Student: The target is an AMIN domain-containing protein from a Vulcanimicrobiota bacterium: MAALAGGTATAQQAPSETGTDANGPITILKNMAPETGVEVDLNGQQVDHFRRVAYGDVTGVVHPGLNSLTVRWDQPVQRLDFKVAFAPTRNNFRNVVVVQDDASRDPALRQPGSHTYTFTIPG

The starting minibinder is: MIEPMDDNMTPEERREIERRVEEYLRARGMLEGSPLTILGAMKARDGEQPALVFLQNRYFVFSLAEDGSVSIEPLRN

Backbone model:
């Protein structure tokens, strides 16, 4: 029965057993520049190696308050191009880290190195 | 406070990705009354195009290949 009337989607809202995986806050790490030799740690836990363009869920690794993301590269890299985005409610993402570095502009990328980025998650 | 998720592509490329995602889902009956929101998409040099999608009260990543193949996975850490 398609209920329909005006309310349409609203009334049939079954309680969502799956709501626990989508209705809470979510934090994602998105890499836009693949590299080799990169290790990414968030709050001391390894979360990525930036080997491909990808989205990753880091919700279980971040916490309210101050967070620390460390990117370490053991050989020269061309670009570090990634973001961490936080959504306090469904679909309402905002970037809490934005990194766009290029070896032509930042000599530190032309040799092994690391950088730590801090950010705050409300709540 | 809604941020564009991420774009390293033109608006035309983004619309094409959206079309491909919708076409894929419709052909498989996966859009049955569920809201679909395409939150972002990226273009990789190896031809892979991951797209972040909210569907059926969950987040998914669609991987769209140049050969026309499509795969879908729940978002994972």
């Amino acid at each position: 029965m398609a209920a329909l009337a005006g309310g349409t989607a609203t009334a049939q809202q079954a309680p969502s057993e799956t709501g626990t995986d989508a209705n809470g806050p979510i934090t994602i790490l998105k890499n836009m520049a693949p590299e080799t030799g990169v290790e990414v740690d968030l709050n001391g836990q390894q979360v990525d190696h930036f080997r491909r363009v990808a989205y990753g869920d880091v919700t279980g690794v971040v916490h309210p308050g101050l967070n620390s993301l460390t990117v370490r590269w053991d050989q020269p890299v061309q670009r570090l191009d990634f973001k961490v985005a936080f959504a306090p409610t469904r679909n309402n993402f905002r970037n809490v880290v934005v990194v766009q570095d290029d070896a032509s502009r930042d000599p530190a990328l032309r040799q092994p190195g690391s950088h730590t980025y801090t950010f705050t998650i409300p709540g | 406070m809604i941020e564009p998720m991420d774009d390293n592509m033109t608006p035309e490329e983004r619309r094409e990705i959206e079309r491909r995602v919708e076409e894929y889902l419709r052909a498989r009956g996966m859009l049955e009354g569920s809201p679909l929101t395409i939150l972002g998409a990226m273009k990789a040099r190896d031809g892979e195009q991951p797209a972040l999608v909210f569907l059926q009260n969950r987040y998914f990543v669609f991987s769209l290949a140049e050969d026309g193949s499509v795969s879908i996975e729940p978002l994972r850490n």

Where do they meet?

Tutor: On a target sheet bearing Ile26, Ile28, Lys30 and Tyr55, bordered by loop residues such as Met32, Val53 and Phe93. Every structure and binding effect here is computed, not measured. Each candidate makes substitutions in the parent sequence, the best binder so far.

Student: What does P4D+E48D do? Binder Pro4 grazes target Lys30 and Asn95, and Glu48 forms a salt bridge with target Arg52.

Tutor: It scores level with the parent sequence, which stays. Neither aspartate keeps a steady contact, so that salt bridge seems dispensable.

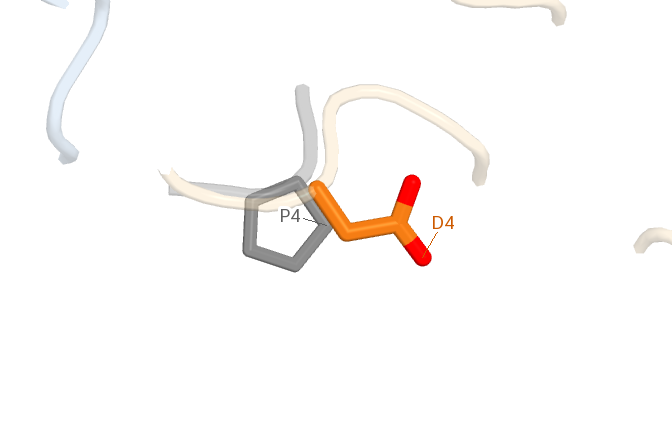
P4D, with no target residue near enough to draw; close-ups show old side chains in gray, new ones in orange and target residues in blue. Only one of the repeated predictions is pictured each time, with dashes for its possible hydrogen bonds; the text counts only contacts that most of the models share.

Student: And A44G+R45D? Ala44 rests against target Val53, while Arg45 has no regular partner.

Tutor: The predicted effect is positive, and this becomes the parent sequence. Gly44 only brushes Val53, and Asp45 target Pro34. Such faint contacts don't explain the gain.

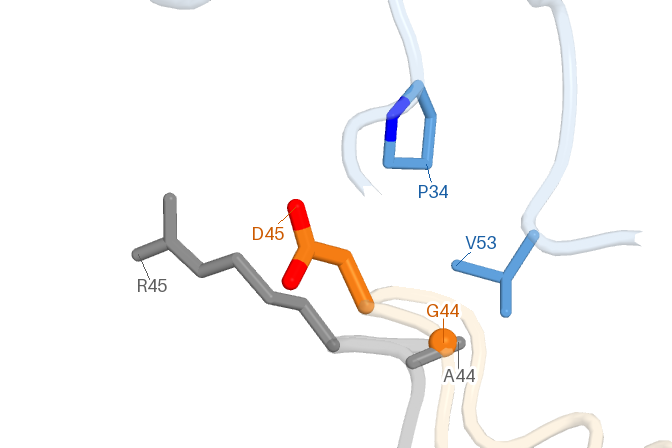
A44G+R45D beside target Pro34 and Val53.

Student: What about E3L+L52I? Glu3 makes a backbone hydrogen bond with target Phe93 and touches Arg94 and Asn95. Leu52 lies against target Ile28 and Tyr55.

Tutor: It scores below the parent sequence. Leu3 loses its hold, while Ile52 keeps the same partners. The loosened tail or isoleucine's branching near the backbone could be responsible.

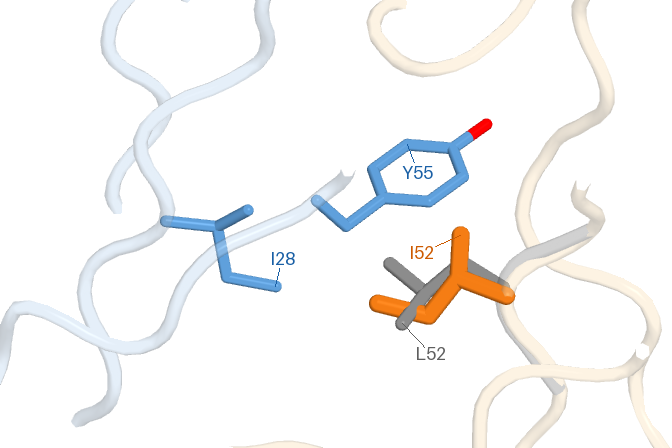
L52I near target Ile28 and Tyr55, with the old binder overlaid on the new pose.

Student: How does M1A+R58E+L75A fare? Met1 skims target Phe93 and Arg94, Arg58 is free, and Leu75 covers target Ile28, Tyr55, Gly56 and Asp57.

Tutor: It is expected to reduce affinity. The binder shifts, Ala1 touches nothing steadily, Glu58 meets target Ala22, and Ala75 hardly reaches Asp57. Losing leucine's hydrophobic coverage is a plausible cause.

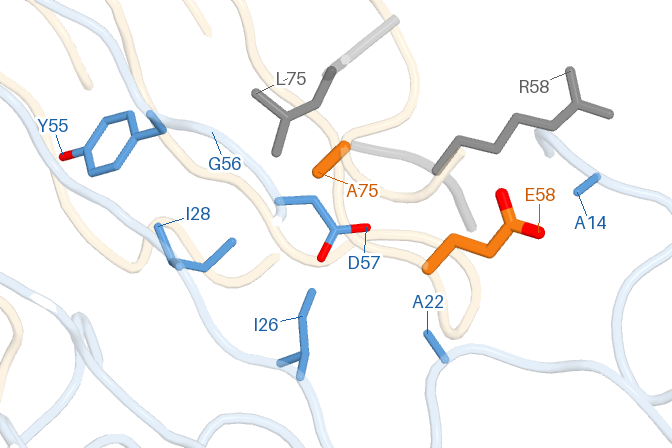
L75A and R58E with target Ala22, Ile28, Tyr55, Gly56 and Asp57.

Student: Take G44P+F54Y+Y59H. Gly44 grazes target Val53, Phe54 leans on target Arg90, and Tyr59 contacts target Ile26 and Phe93 while hydrogen bonding to Asn91.

Tutor: By the model, it is less likely to bind. Pro44 meets Val53, Tyr54 adds target Ala22 and Asn91, and His59 bonds to the backbone of target Thr20 and Arg90. But the binder moves and its tail loses backbone bonds, perhaps outweighing those additions.

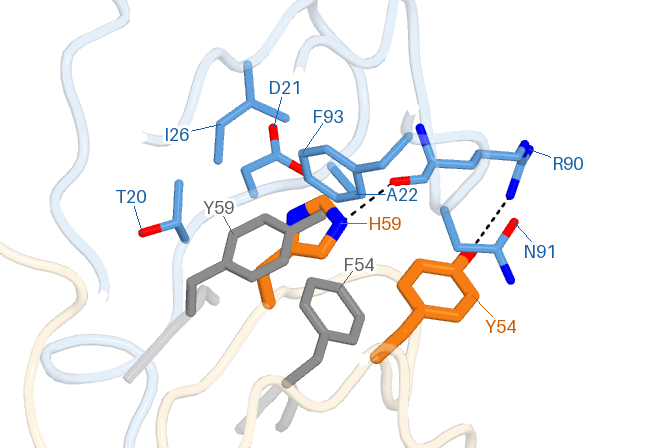
Y59H and F54Y among target Thr20, Ala22, Ile26, Arg90, Asn91 and Phe93.

Student: And L39Y+R58F? Leu39 sits against target Asn91, and Arg58 has no steady partner.

Tutor: It is predicted to destabilize the complex greatly. No reliable binding arrangement emerges, so contacts cannot explain it. Tyrosine may be too bulky at 39.

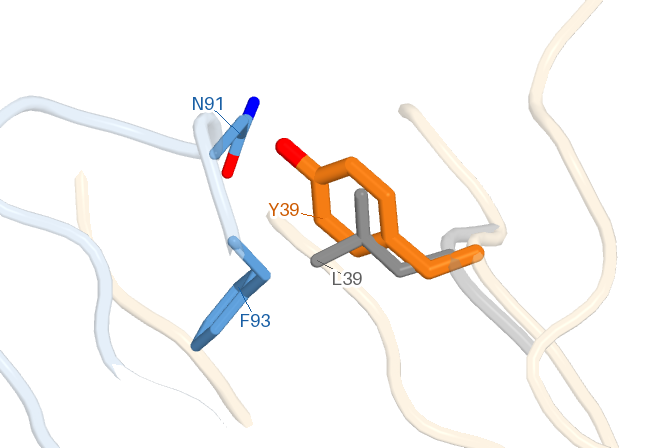
L39Y near target Asn91 and Phe93, with the variant overlaid on the earlier pose.

Student: What of I2T+E3K? Ile2 lightly touches target Asn91 through Phe93, and Glu3 holds Phe93 through Asn95.

Tutor: The predicted effect is neutral, so the parent sequence stands. Both new residues disengage and binder Tyr59 loses its bonds to Asn91. Binder Pro4 may compensate by contacting Phe93 and bonding to target Lys30.

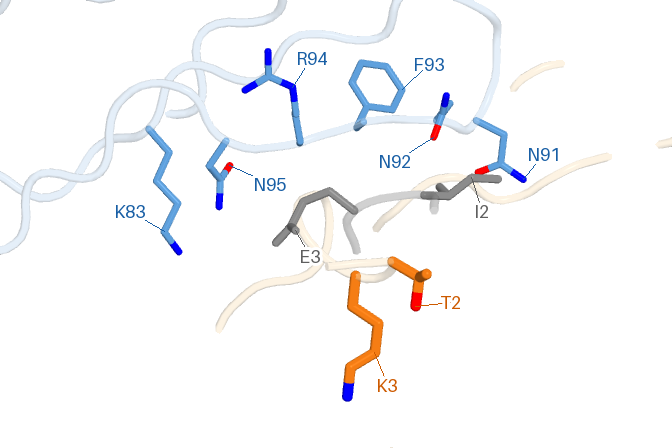
E3K and I2T near target Asn91, Phe93, Arg94 and Asn95.

Student: What happens with L39M+L75M? Leu39 touches target Asn91, and Leu75 the patch around target Ile28 and Tyr55.

Tutor: The predicted effect is negative. Met39 adds target Phe93, but Met75 loses Tyr55. As with alanine, this suggests that leucine fits 75 better.

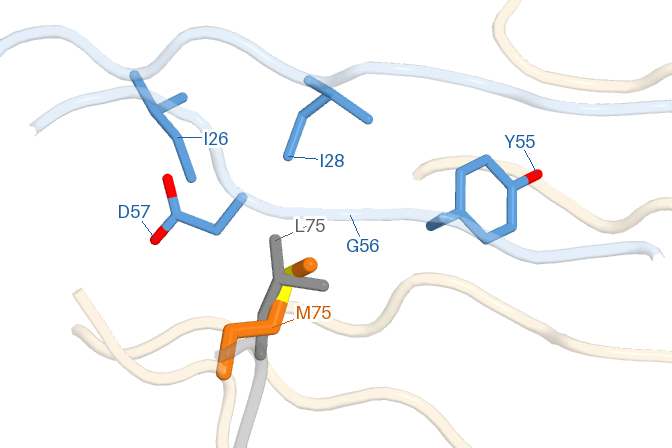
L75M with target Ile28, Tyr55, Gly56 and Asp57.

Student: And D7N+G40Y+A51L? Asp7 touches target Met32, Gly40's backbone bonds to target Tyr55, and Ala51 grazes that tyrosine.

Tutor: It scores far below the parent sequence. Asn7 disengages and Leu51 adds nothing. Tyr40 reaches target Ile28, Lys30, Tyr55 and Phe93, but the binder shifts and its Met5 leaves Tyr55. The rigid ring may fit awkwardly, though it isn't tested alone.

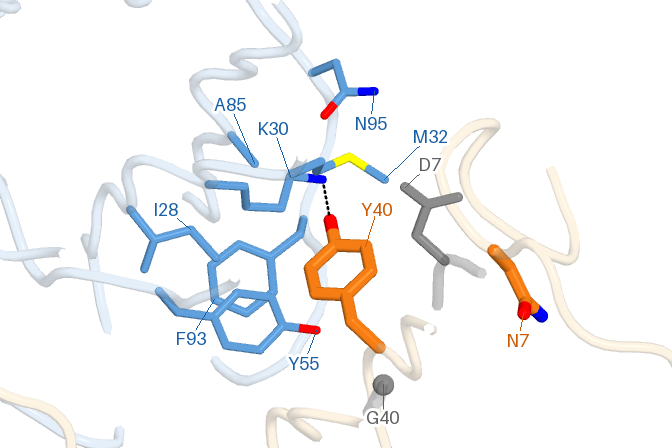
G40Y and D7N with target Ile28, Lys30, Met32, Tyr55 and Phe93.

Student: How about G40M+R76K? Gly40 has that backbone bond to Tyr55, and Arg76 just reaches target Asp57.

Tutor: It is expected to enhance affinity and becomes the parent sequence. Met40 nestles against target Lys30, Tyr55 and Phe93, and Lys76 bonds backbone to backbone with Asp57. Binder Met5 again leaves Tyr55, while Asp7 gains a salt bridge to Lys30. Flexible methionine may fill this space more comfortably than a ring.

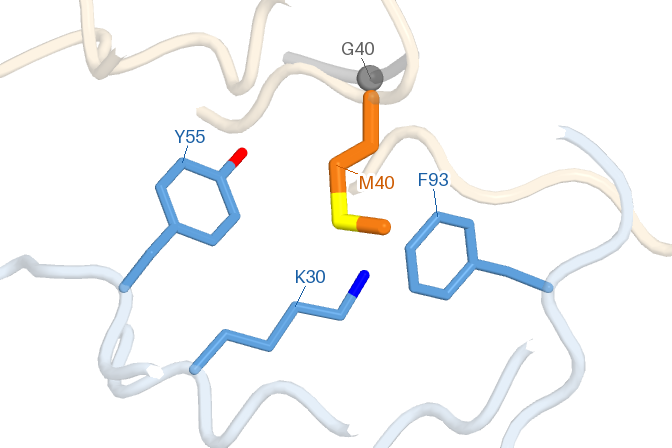
G40M against target Lys30, Tyr55 and Phe93, with the old binder overlaid on the new pose.

Student: And E3K+L39R? Glu3 now touches target Arg94 and hydrogen bonds to Asn95, while Leu39 contacts target Asn91 and Phe93.

Tutor: By the model, binding is far less likely, and no dependable pose appears. E3K was tolerated in an earlier background, so suspicion falls on placing arginine's charge beside Phe93, although Glu3 may matter more now.

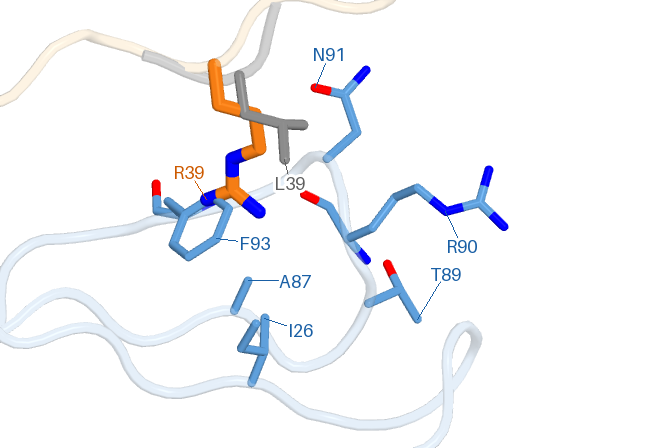
L39R near target Arg90, Asn91 and Phe93, with the variant overlaid on the earlier pose.

Student: What does P50Q+K76R do? Pro50 lies on target Val53 and Tyr55, and Lys76 has its backbone bond with target Asp57.

Tutor: Predicted affinity is essentially unchanged, and the parent sequence stays. Gln50 keeps both partners and bonds to their backbone, and Arg76 retains the Asp57 bond. Restoring arginine without evident cost hints that Met40 drove the earlier gain.

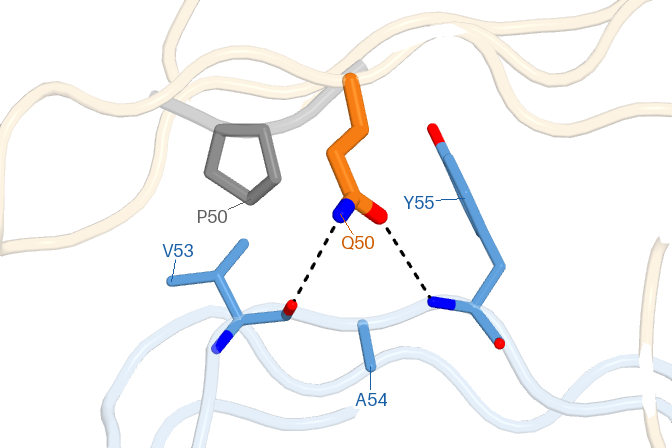
P50Q beside target Val53, Ala54 and Tyr55.

Student: Consider N8Q+D45E+L52F. Asn8 brushes target Met32 and Asp81, and Leu52 contacts target Ile28 and Tyr55. Asp45 now has a backbone bond with Met32 and a salt bridge with target Arg79, despite Asp81's like charge nearby.

Tutor: This is predicted to destabilize the complex. The binder shifts, Gln8 disengages, Glu45 scarcely touches Arg79, and Phe52 adds target Phe93. The longer acid or the larger ring may spoil the fit.

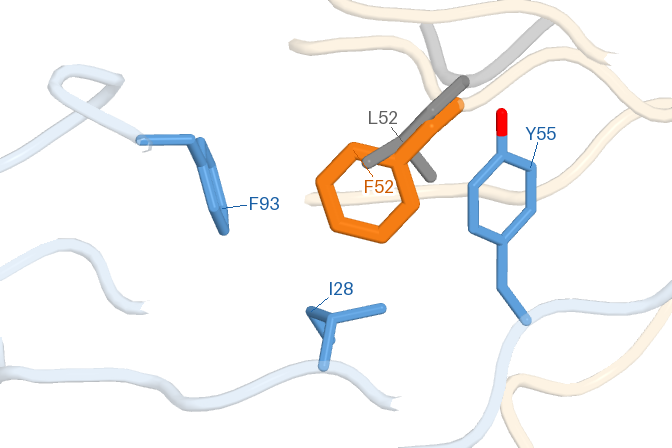
L52F with target Ile28, Tyr55 and Phe93.

Student: And Y59R+N77Q? Tyr59 rests on target Ile26 and Arg90, and Asn77 skims target Thr18 and Asp57.

Tutor: The predicted effect is strongly negative. Arg59 keeps Ile26 and bonds to the backbone of target Thr20, Thr89 and Arg90, but the binder moves, and Gln77 remains marginal. A positive charge beside Arg90 may be a poor substitute for the ring.

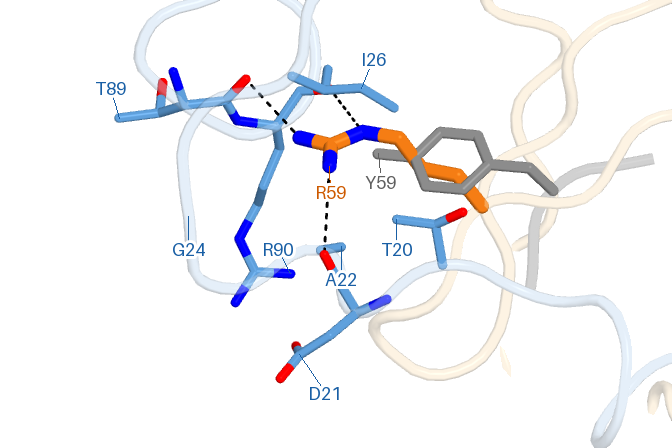
Y59R among target Thr20, Ala22, Ile26, Thr89 and Arg90.

Student: What about E3F+N8D+K76I? Glu3 holds target Arg94 and Asn95, Asn8 grazes target Met32 and Asp81, and Lys76 bonds to target Asp57.

Tutor: It scores far below the parent sequence. Asp8 contacts Met32 and Ile76 keeps the backbone bond, but Phe3 finds no partner. Binder Met5 loses its bond to target Lys30, and Asp7 its salt bridge to target Lys83, so a loosened tail may be the cause.

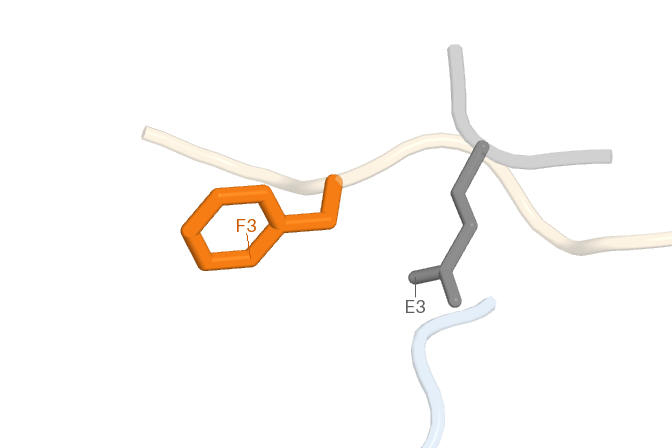
E3F, with the old binder overlaid on the new pose and no target residue near enough to draw.

Student: And E48F+Y59K? Glu48 hardly touches target Val53, and Tyr59 contacts target Ile26 and Arg90.

Tutor: It is expected to reduce affinity sharply. Phe48 settles on Val53, while Lys59 keeps only Ile26. Candidates with histidine, arginine and lysine at 59 all lose ground, suggesting that tyrosine's broad ring matters, though each carries other substitutions.

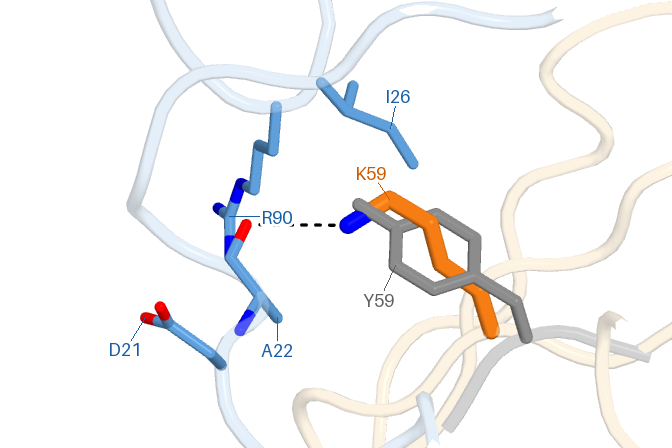
Y59K near target Ala22, Ile26 and Arg90.

Student: How does R26E+P50Y+E73S fare? Binder Arg26, in the helix, and Glu73, in a strand, have no steady target contacts. Pro50 touches target Val53 and Tyr55, with a backbone bond to the latter.

Tutor: It scores above the parent sequence and replaces it. Tyr50 contacts the same pair without that bond, while Glu26 and Ser73 remain unengaged. A ring may cover this hydrophobic patch better than proline or glutamine, but the other substitutions could contribute indirectly.

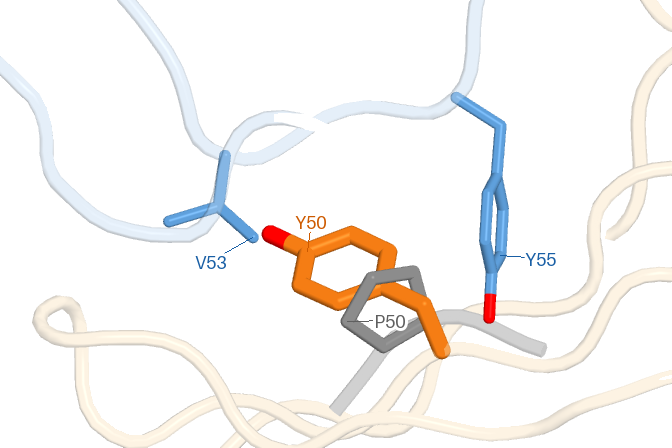
P50Y against target Val53 and Tyr55.

Student: Which design is best overall?

Tutor: That one, carrying R26E+G40M+A44G+R45D+P50Y+E73S+R76K. It scores far above the start and has a confidently predicted interface: MIEPMDDNMTPEERREIERRVEEYLEARGMLEGSPLTILMAMKGDDGEQYALVFLQNRYFVFSLAEDGSVSISPLKN

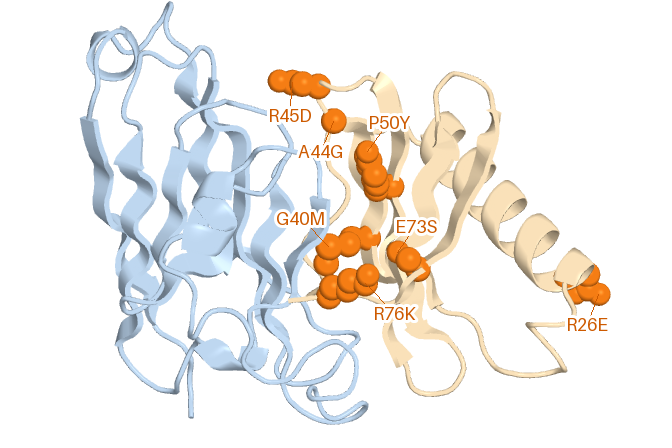
The final complex, with the target pale blue, the binder pale orange and side chains differing from the start as orange spheres.

Student: What does this target want from a binder?

Tutor: The predictions favor hydrophobic coverage of target Tyr55 and its neighbors Ile28, Val53 and Phe93. The binder supplies this through Met40, Met42, Tyr50, Val61 and leucines at 39, 52 and 75, with Tyr59 covering target Ile26 and Arg90.

Around that core, they favor binder acids facing the target: Asp7 by Lys30 and Lys83, Asp45 by Arg79 and, less certainly, Glu3 by Arg94 and Asn95. Position 76 bonds through its backbone, and either lysine or arginine serves.

They disfavor positive charges at 39 and 59, tyrosine at 39 or 40, and the replacements tried for Leu52 and Leu75. Since substitutions always come in groups, these preferences remain inferences.